The target was a DUF192 domain-containing protein from Lentisphaerota, and the sequence used may represent a single domain of it.

Target sequence: MKKILCLVLLLCLAGFAGEGKKARPQYWPLQIGEIFFARLELALNDSERSRGLMHRRELAEDQGMIFVFPQERVLRFWMKNTPLPLDVIFVNRQGVVVAAVHMPPEPPQQPGESDLEYESRLPTYSSGAAAQIAQELRSGMVSQLGLQAGDKISLDIEQLLSLINEE

Starting nanobody (VHH) sequence: QVQLQESGGGLVQAGGSLRLSCKASGIKFEYLMMTWYRQAPGKERELVALIIDEDNPNTVDSVKGRFTISRDNVQNTVYLEMNNLKPEDTAVYYCNAKSLLTNKRYWGQGTQVTVSS

Predicted complex (target, then binder):
């Protein structure tokens, strides 16, 4: 009788119940090079993607945010209300890095500055080519990982896409 | 080299409407944030509206509900539709493009809008 029970139970338990309910994890674990990001937050809808890491005061080495877009396109990010310096990695549907850039913070919105005036002065950071996934990480992580355009990141992109609750 | 050409200005009576156009050339239009500014005599240039993509038009509060910014990525053109015009809307209107790839800005020459009472 060795292990037959484990295999049969796994098939019976098989994510059929879990898969059918579209459970959302709190974090997306991801290995890149020698660093395991245990605490990547997910941005799966327009509200979460727009908020990003706004107002964050600190970010540990294994923390960050993974942004999942329903369609592959040229992505653009900014540092609105984001005092932490960040690195961003843009990845296409095949898991290939299309751009990896540093995003320094900008002066905060000033008294008397309208939202539109503030937004108008913010630099944008573009993928430059079609991307479907972006990852915002602690500043310096692109350099530490030695990431460059053309590198491949091991991502289950179809599973990520299955999590999207579009607005 | 990037060039912006505004058109559609003119004289209109209060309550009337105008549609300004700004055609961009020399760069991929889809990579441009397009902005309309205006400058009235004796005043500083002020932001009126901006659009980053077709789904995200924005206008300042003073013209909200009267002005609409839009873009046509096939014609490489941004529009400012101005309705219910008022004398205080009298100004030179300027088109501005910011490259989302380089963050460089480009300016048009401006088009006069005059609203008579």
């Amino acid at each position: 009788m060795k292990k037959i029970l484990c295999l049969v139970l796994l098939l019976c338990l098989a994510g059929f119940a879990g898969e059918g309910k579209k459970a959302r994890p709190q974090y997306w674990p991801l290995q890149i090079g020698e660093i395991f990001f245990a605490r990547l937050e997910l941005a799966l809808n327009d509200s979460e993607r727009s908020r990003g890491l706004m107002h964050r005061r600190e970010l540990a080495e294994d923390q960050g945010m993974i942004f999942v877009f329903p369609q592959e396109r040229v992505l653009r990010f900014w540092m609105k209300n984001t005092p932490l310096p960040l690195d961003v990695i843009f990845v296409n549907r095949q898991g290939v890095v299309v751009a990896a850039v540093h995003m320094p913070p900008e002066p905060p919105q000033q008294p008397g500055e309208s939202d539109l005036e503030y937004e108008s002065r913010l630099p944008t950071y573009s993928s430059g080519a079609a991307a479907q996934i972006a990852q915002e990480l602690r500043s310096g992580m692109v350099s530490q990982l030695g990431l460059q355009a053309g590198d491949k990141i091991s991502l289950d992109i179809e599973q990520l896409l299955s999590l999207i609750n579009e607005e | 080299q990037v060039q912006l050409q505004e058109s559609g200005g003119g004289l209109v009576q209060a309550g009337g409407s105008l549609r300004l156009s700004c055609k961009a050339s020399g760069i991929k239009f889809e990579y441009l944030m397009m902005t309309w500014y205006r400058q009235a005599p004796g005043k500083e240039r002020e932001l009126v509206a901006l659009i980053i993509d077709e789904d995200n038009p924005n206008t300042v509060d003073s013209v909200k509900g009267r002005f609409t910014i839009s873009r046509d990525n096939v014609q490489n053109t941004v529009y400012l539709e101005m309705n219910n015009l008022k004398p205080e809307d009298t100004a030179v209107y300027y088109c501005n493009a910011k490259s989302l790839l380089t963050n460089k800005r480009y300016w048009g020459q401006g088009t006069q809008v005059t609203v008579s009472s």

The site comprised a helical stretch of the target (L116, E117, E119 and S120) and neighbouring loop residues (V74, L75, R76, W78, L122, P123, T124 and S126). Numbering runs sequentially along each chain and does not follow an antibody scheme. All structures and binding changes described here were computational predictions, not experimental observations.

In the starting model, nanobody residues M33, Y37, L47, L50, N58 and R105 met the target helix, while Y31, D53, K98, L100 and N103 met the loops. Each round modified the best design so far, called the reference, and was compared with it. Substitutions were carried forward only when they produced a new reference.

## Round 1

Together, K28->P and M33->R in CDR1 and I52->F in CDR2 greatly reduced predicted binding. In the reference, nanobody M33 rested against target S120, I52 grazed target R76, and K28 had no lasting contact. The variant could not be placed reliably on the target. A long, charged arginine or a bulky ring may have fitted poorly, or proline may have altered CDR1, but these effects were not separable.

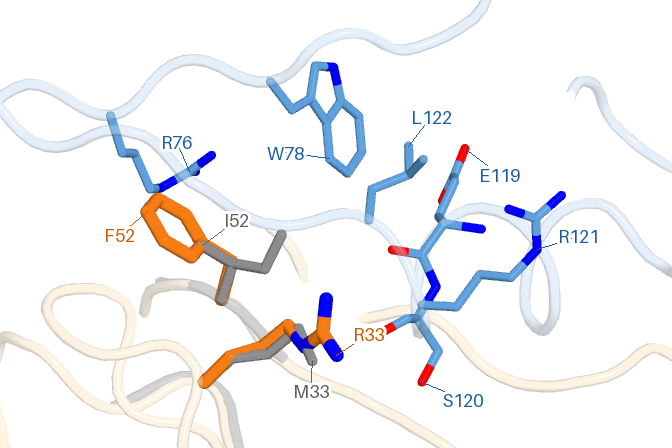
M33->R and I52->F are overlaid on the reference pose, with old side chains in gray, new ones in orange and target residues, including R76, W78 and S120, in blue. In every panel, a dashed line is a polar contact in that particular model; the text goes by what most predictions agree on, which may be fewer bonds.

## Round 2

The variant with L50->F and D53->W in CDR2 and N103->T in CDR3 was a far poorer predicted binder. Nanobody L50 had packed against target L116 and S120, D53 had formed a salt bridge with target R76, and N103 had engaged target P123 and T124. Contacts with both helix and loops were thus altered at once, and no dependable pose emerged to show which change mattered.

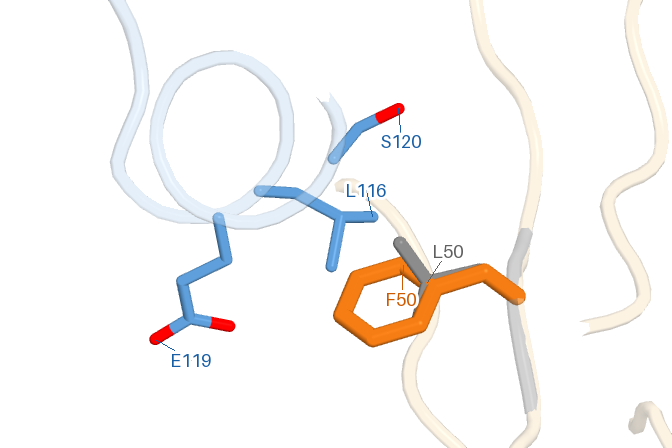
L50->F is superimposed on the reference pose beside target L116, E119 and S120.

## Round 3

On its own, N103->S in CDR3 made the modelled interaction much weaker. The asparagine had lain against target P123 and hydrogen-bonded to the backbone of target T124. Serine is also polar but is shorter, and it may have been unable to provide the same reach and packing. The variant's binding geometry was uncertain.

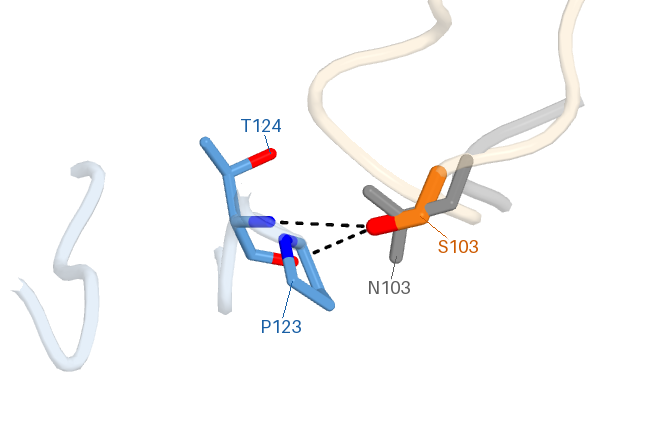
N103->S is shown with target P123 and T124.

## Round 4

Predicted binding fell sharply with L50->F in CDR2 plus K98->I and L100->H in CDR3. Nanobody K98 had donated a hydrogen bond to the backbone of target L122, which an isoleucine side chain cannot do. L100 had packed against target R76 and T124, and L50 against the helix. The model found no convincing arrangement, and the loss could not be assigned to one substitution.

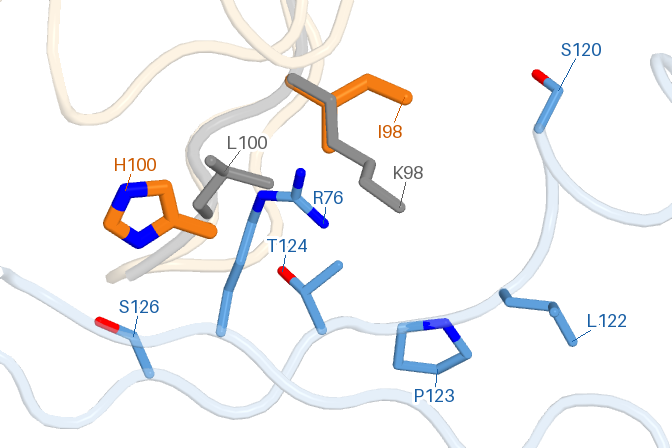
L100->H and K98->I are overlaid on the reference pose near target R76, L122, P123 and T124.

## Round 5

A design combining N58->Y in CDR2 with S99->R and L101->Y in CDR3 was predicted to bind much worse. Nanobody N58 had leaned on target L116, whereas L101 only brushed target S126 and G128, and S99 had no consistent partner. Every replacement was larger, so crowding or a reshaped CDR3 was plausible, although the new complex was too uncertain to confirm either.

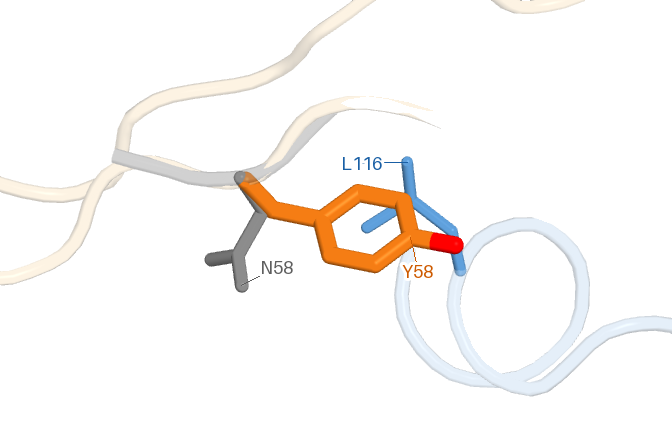
N58->Y is placed on the reference pose next to target L116.

## Round 6

The CDR2 substitution D53->S left predicted binding essentially unchanged and was not retained. The salt bridge to target R76 disappeared, and serine made no persistent contact in its place. Elsewhere, nanobody N103 gained a hydrogen bond to target T124. Either the salt bridge contributed little, as is common for charge pairs exposed to water, or the new bond offset its loss.

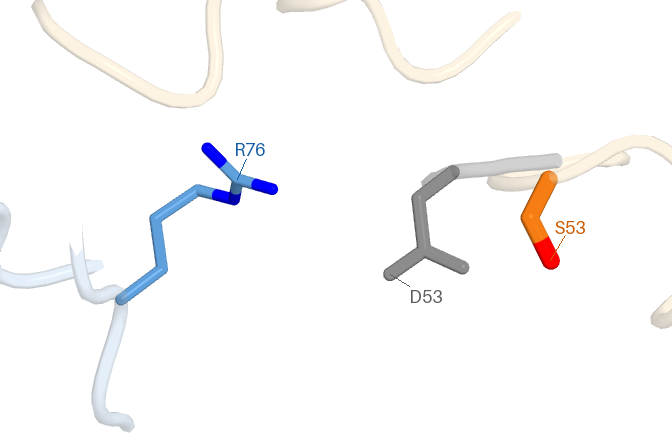
D53->S is shown beside target R76.

## Round 7

With D53->H in CDR2 and L101->Y and N103->L in CDR3, the modelled interaction became far weaker. Histidine removed the negative charge facing target R76, and tyrosine enlarged a peripheral side chain. Leucine resembles asparagine in size but cannot supply its hydrogen bond to the target T124 backbone. Rounds 3 and 6 made position 103 a likelier cause than the lost charge, but no reliable pose was available to test this.

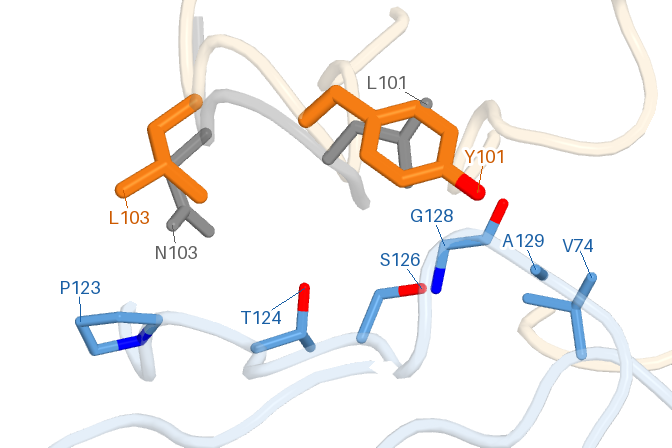
L101->Y and N103->L are superimposed on the reference pose near target P123, T124, S126 and G128.

## Round 8

L100->N in CDR3 reduced predicted binding. The leucine had packed against target R76 and T124 while its backbone hydrogen-bonded to T124. Asparagine keeps the same backbone groups but offers a polar amide in place of a hydrocarbon surface, which suggested that nonpolar packing mattered here. The variant's own contacts could not be established.

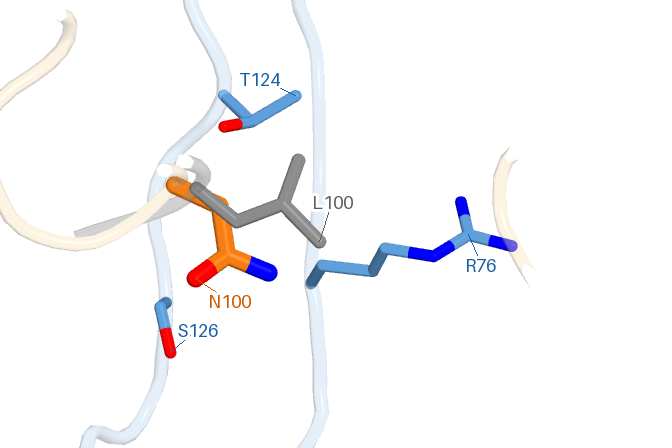
L100->N is overlaid on the reference pose with target R76, T124 and S126.

## Round 9

The single CDR3 substitution K98->Y gave a much poorer predicted binder. Lysine had reached the backbone of target L122 with an amino group at the end of a flexible chain. Tyrosine can also donate a hydrogen bond, but its rigid, uncharged ring probably could not reproduce that geometry. No well-defined complex was obtained.

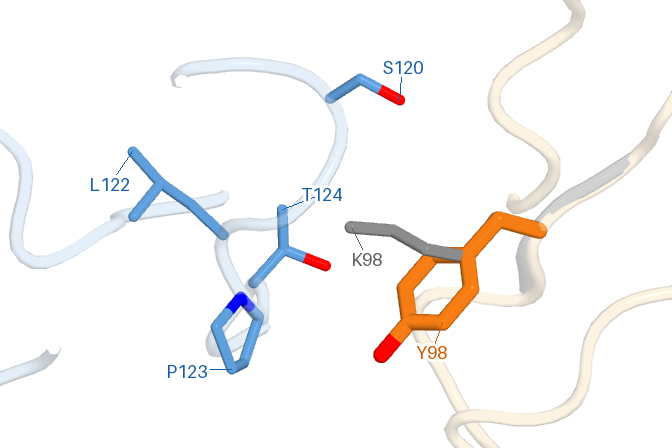
K98->Y is placed on the reference pose near target S120, L122, P123 and T124.

## Round 10

Combining D53->Y and T59->F in CDR2 with S99->D in CDR3 strongly reduced predicted binding. Of the original residues, only D53 had a clear partner, target R76, while T59 skimmed target L116. Since the salt bridge had been dispensable in round 6, the added aromatic bulk or the change at position 99 seemed more likely to be responsible. The model did not settle on a placement.

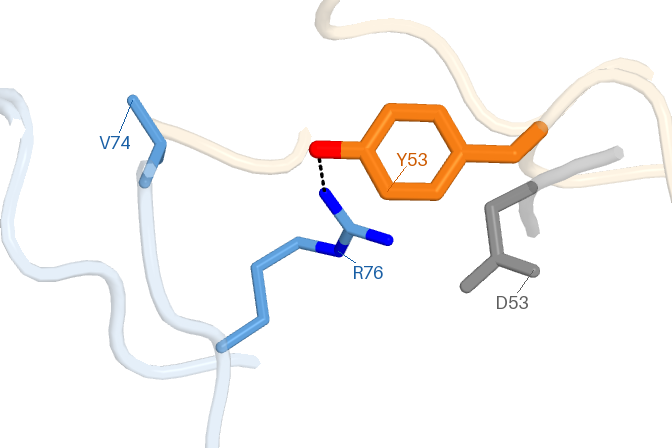
D53->Y is shown with target V74 and R76.

## Round 11

L50->M in CDR2 improved predicted binding, and this variant became the reference. Methionine packed against target L116 and S120, as leucine had, and its unbranched, flexible chain may have conformed better to the helix. Nanobody N103 also gained a hydrogen bond to target T124. That bond had appeared in round 6 without a net benefit, so the contacts did not fully explain the gain.

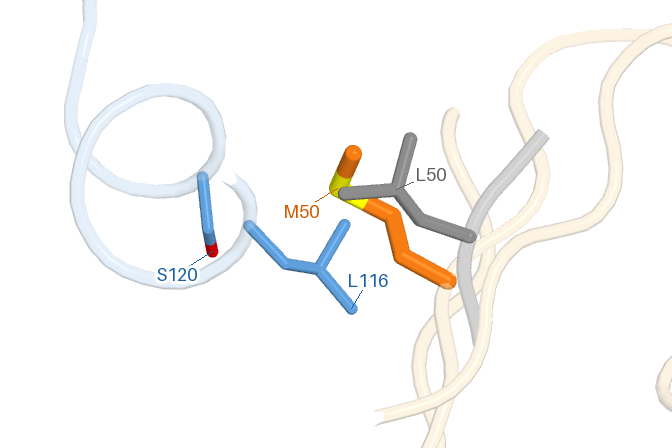
L50->M is shown beside target L116 and S120.

## Round 12

After K98->G in CDR3, the nanobody was predicted to bind far worse. Glycine has no side chain to reach the target L122 backbone and may also have loosened CDR3, and the resulting pose was unreliable. As neither a large ring nor a minimal residue could replace it, lysine appeared to supply a specific polar interaction.

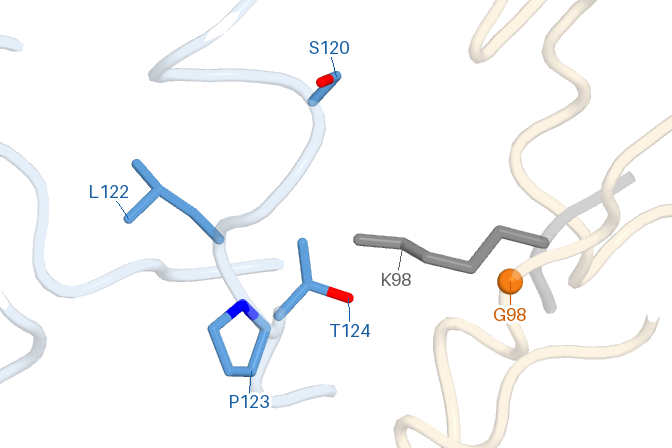
K98->G is shown with target S120, L122, P123 and T124.

## Round 13

The modelled interaction weakened greatly with R105->H in CDR3. In the reference, the arginine hydrogen-bonded to the backbone of target S120. Histidine is shorter and mostly neutral, so a loss of reach or of positive charge could have been responsible. The prediction was too uncertain to define any new contacts.

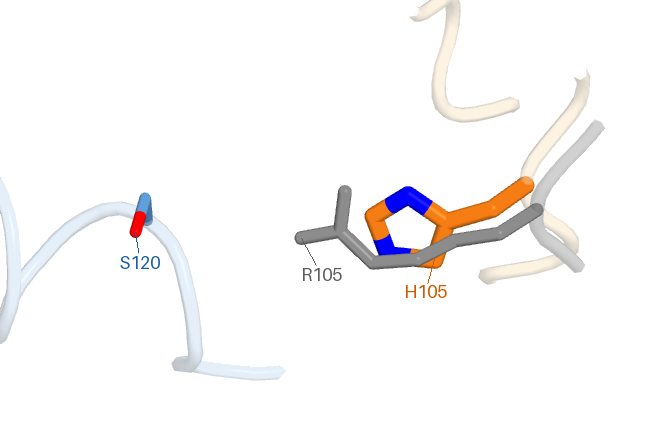
R105->H is shown next to target S120.

## Round 14

N103->G in CDR3 produced a far poorer predicted binder. It removed the side chain that had rested on target P123 and hydrogen-bonded with target T124, and the model no longer gave a trustworthy pose. Added flexibility may have contributed, but the similar result with serine pointed to the loss of the amide side chain itself.

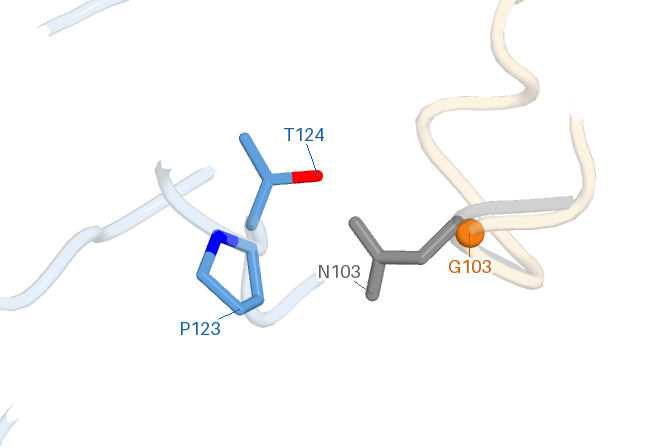
N103->G is overlaid on the reference pose beside target P123 and T124.

## Round 15

Predicted binding was about the same with Y31->F in CDR1, so the reference was kept. In that reference, the tyrosine made only glancing contact with target V74 and R76. Phenylalanine packed against V74, and nanobody M33 made firmer contact with target S120. These adjustments brought no clear advantage, suggesting that the tyrosine hydroxyl mattered little.

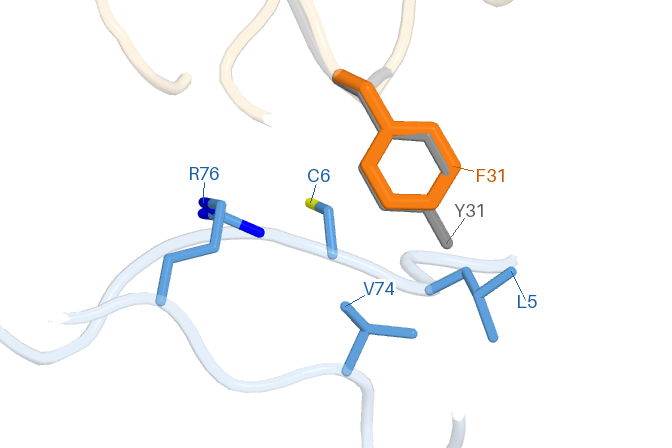
Y31->F is shown with the earlier binder laid onto the new pose, near target L5, C6, V74 and R76.

## Round 16

The CDR3 substitution N103->D caused a large reduction in predicted binding. Aspartate has nearly the shape of asparagine, but its side chain is negatively charged and cannot donate a hydrogen bond. Although the variant had no dependable pose, the result suggested, along with those for serine and glycine, that target P123 and T124 favored both the size and the neutral donor group of asparagine.

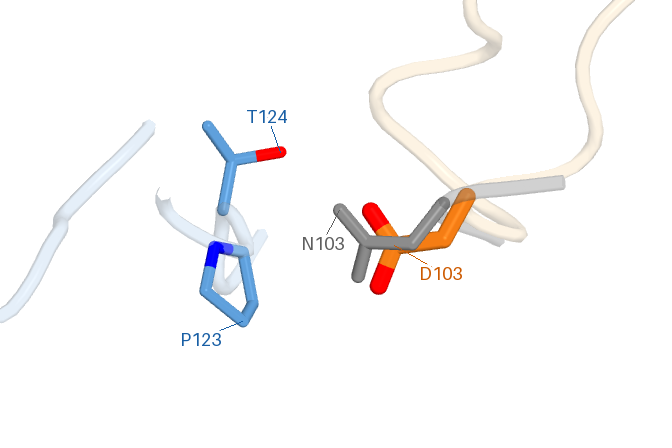
N103->D is shown with target P123 and T124.

## Round 17

The variant with M33->T in CDR1 and L100->F and R105->K in CDR3 was predicted to bind far better and became the reference. Nanobody F100 preserved the packing against target R76 and T124 and the backbone hydrogen bond to T124, and it additionally reached target V74. Position 33 exchanged a marginal contact with target S120 for one with R76. K105 kept a positive charge but only grazed S120, so the hydrogen bond made by arginine was not essential in this combination. Broader nonpolar packing by F100 was a plausible source of the gain, consistent with round 8, but none of these substitutions was tested alone.

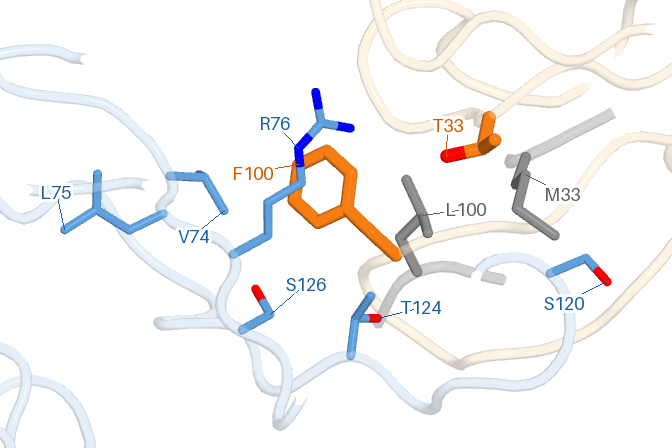
L100->F and M33->T are shown with target residues including V74, R76, S120 and T124.

## Final design

The best design came from round 17 and carried M33->T, L50->M, L100->F and R105->K. It was a far better predicted binder than the starting nanobody, and its interface was modelled with confidence.

Final sequence: QVQLQESGGGLVQAGGSLRLSCKASGIKFEYLTMTWYRQAPGKERELVAMIIDEDNPNTVDSVKGRFTISRDNVQNTVYLEMNNLKPEDTAVYYCNAKSFLTNKKYWGQGTQVTVSS

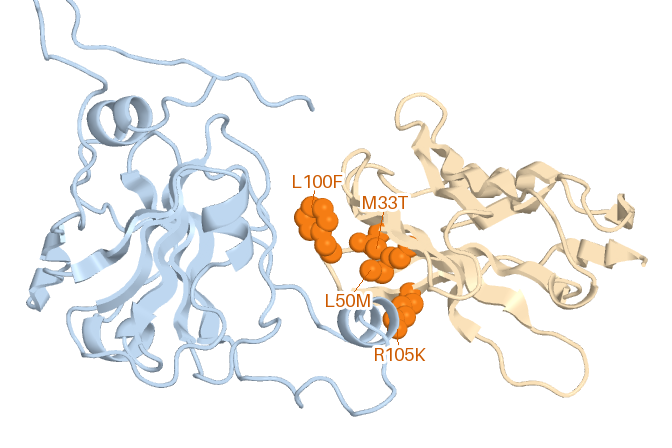
The whole final complex is shown with the target in pale blue, the nanobody in pale orange and the side chains that differ from the start as orange spheres.

## What the predictions favored

Along the target loop from L122 to T124, the predictions favored hydrogen-bond donors of suitable reach: nanobody K98 for the L122 backbone and N103 for T124, with N103 also resting on P123. Beside these, position 100 suited a large nonpolar side chain, with phenylalanine spanning target V74, R76 and T124. On the helix, flexible methionine was preferred to leucine at nanobody position 50, where it joined L47 and N58 around target L116. Nanobody Y31 and I52 added packing against target V74 and W78, respectively.

There was more latitude at nanobody position 31, which accepted phenylalanine, and at position 53, which accepted serine despite losing its salt bridge. Position 105 appeared to suit a long, positively charged side chain. The predictions argued against replacing K98 or N103, even conservatively in the case of N103, and against a polar residue at 100 or histidine at 105. Every variant that added an aromatic ring to CDR2 was also predicted to bind far worse, although each carried other substitutions, which makes that caution less certain.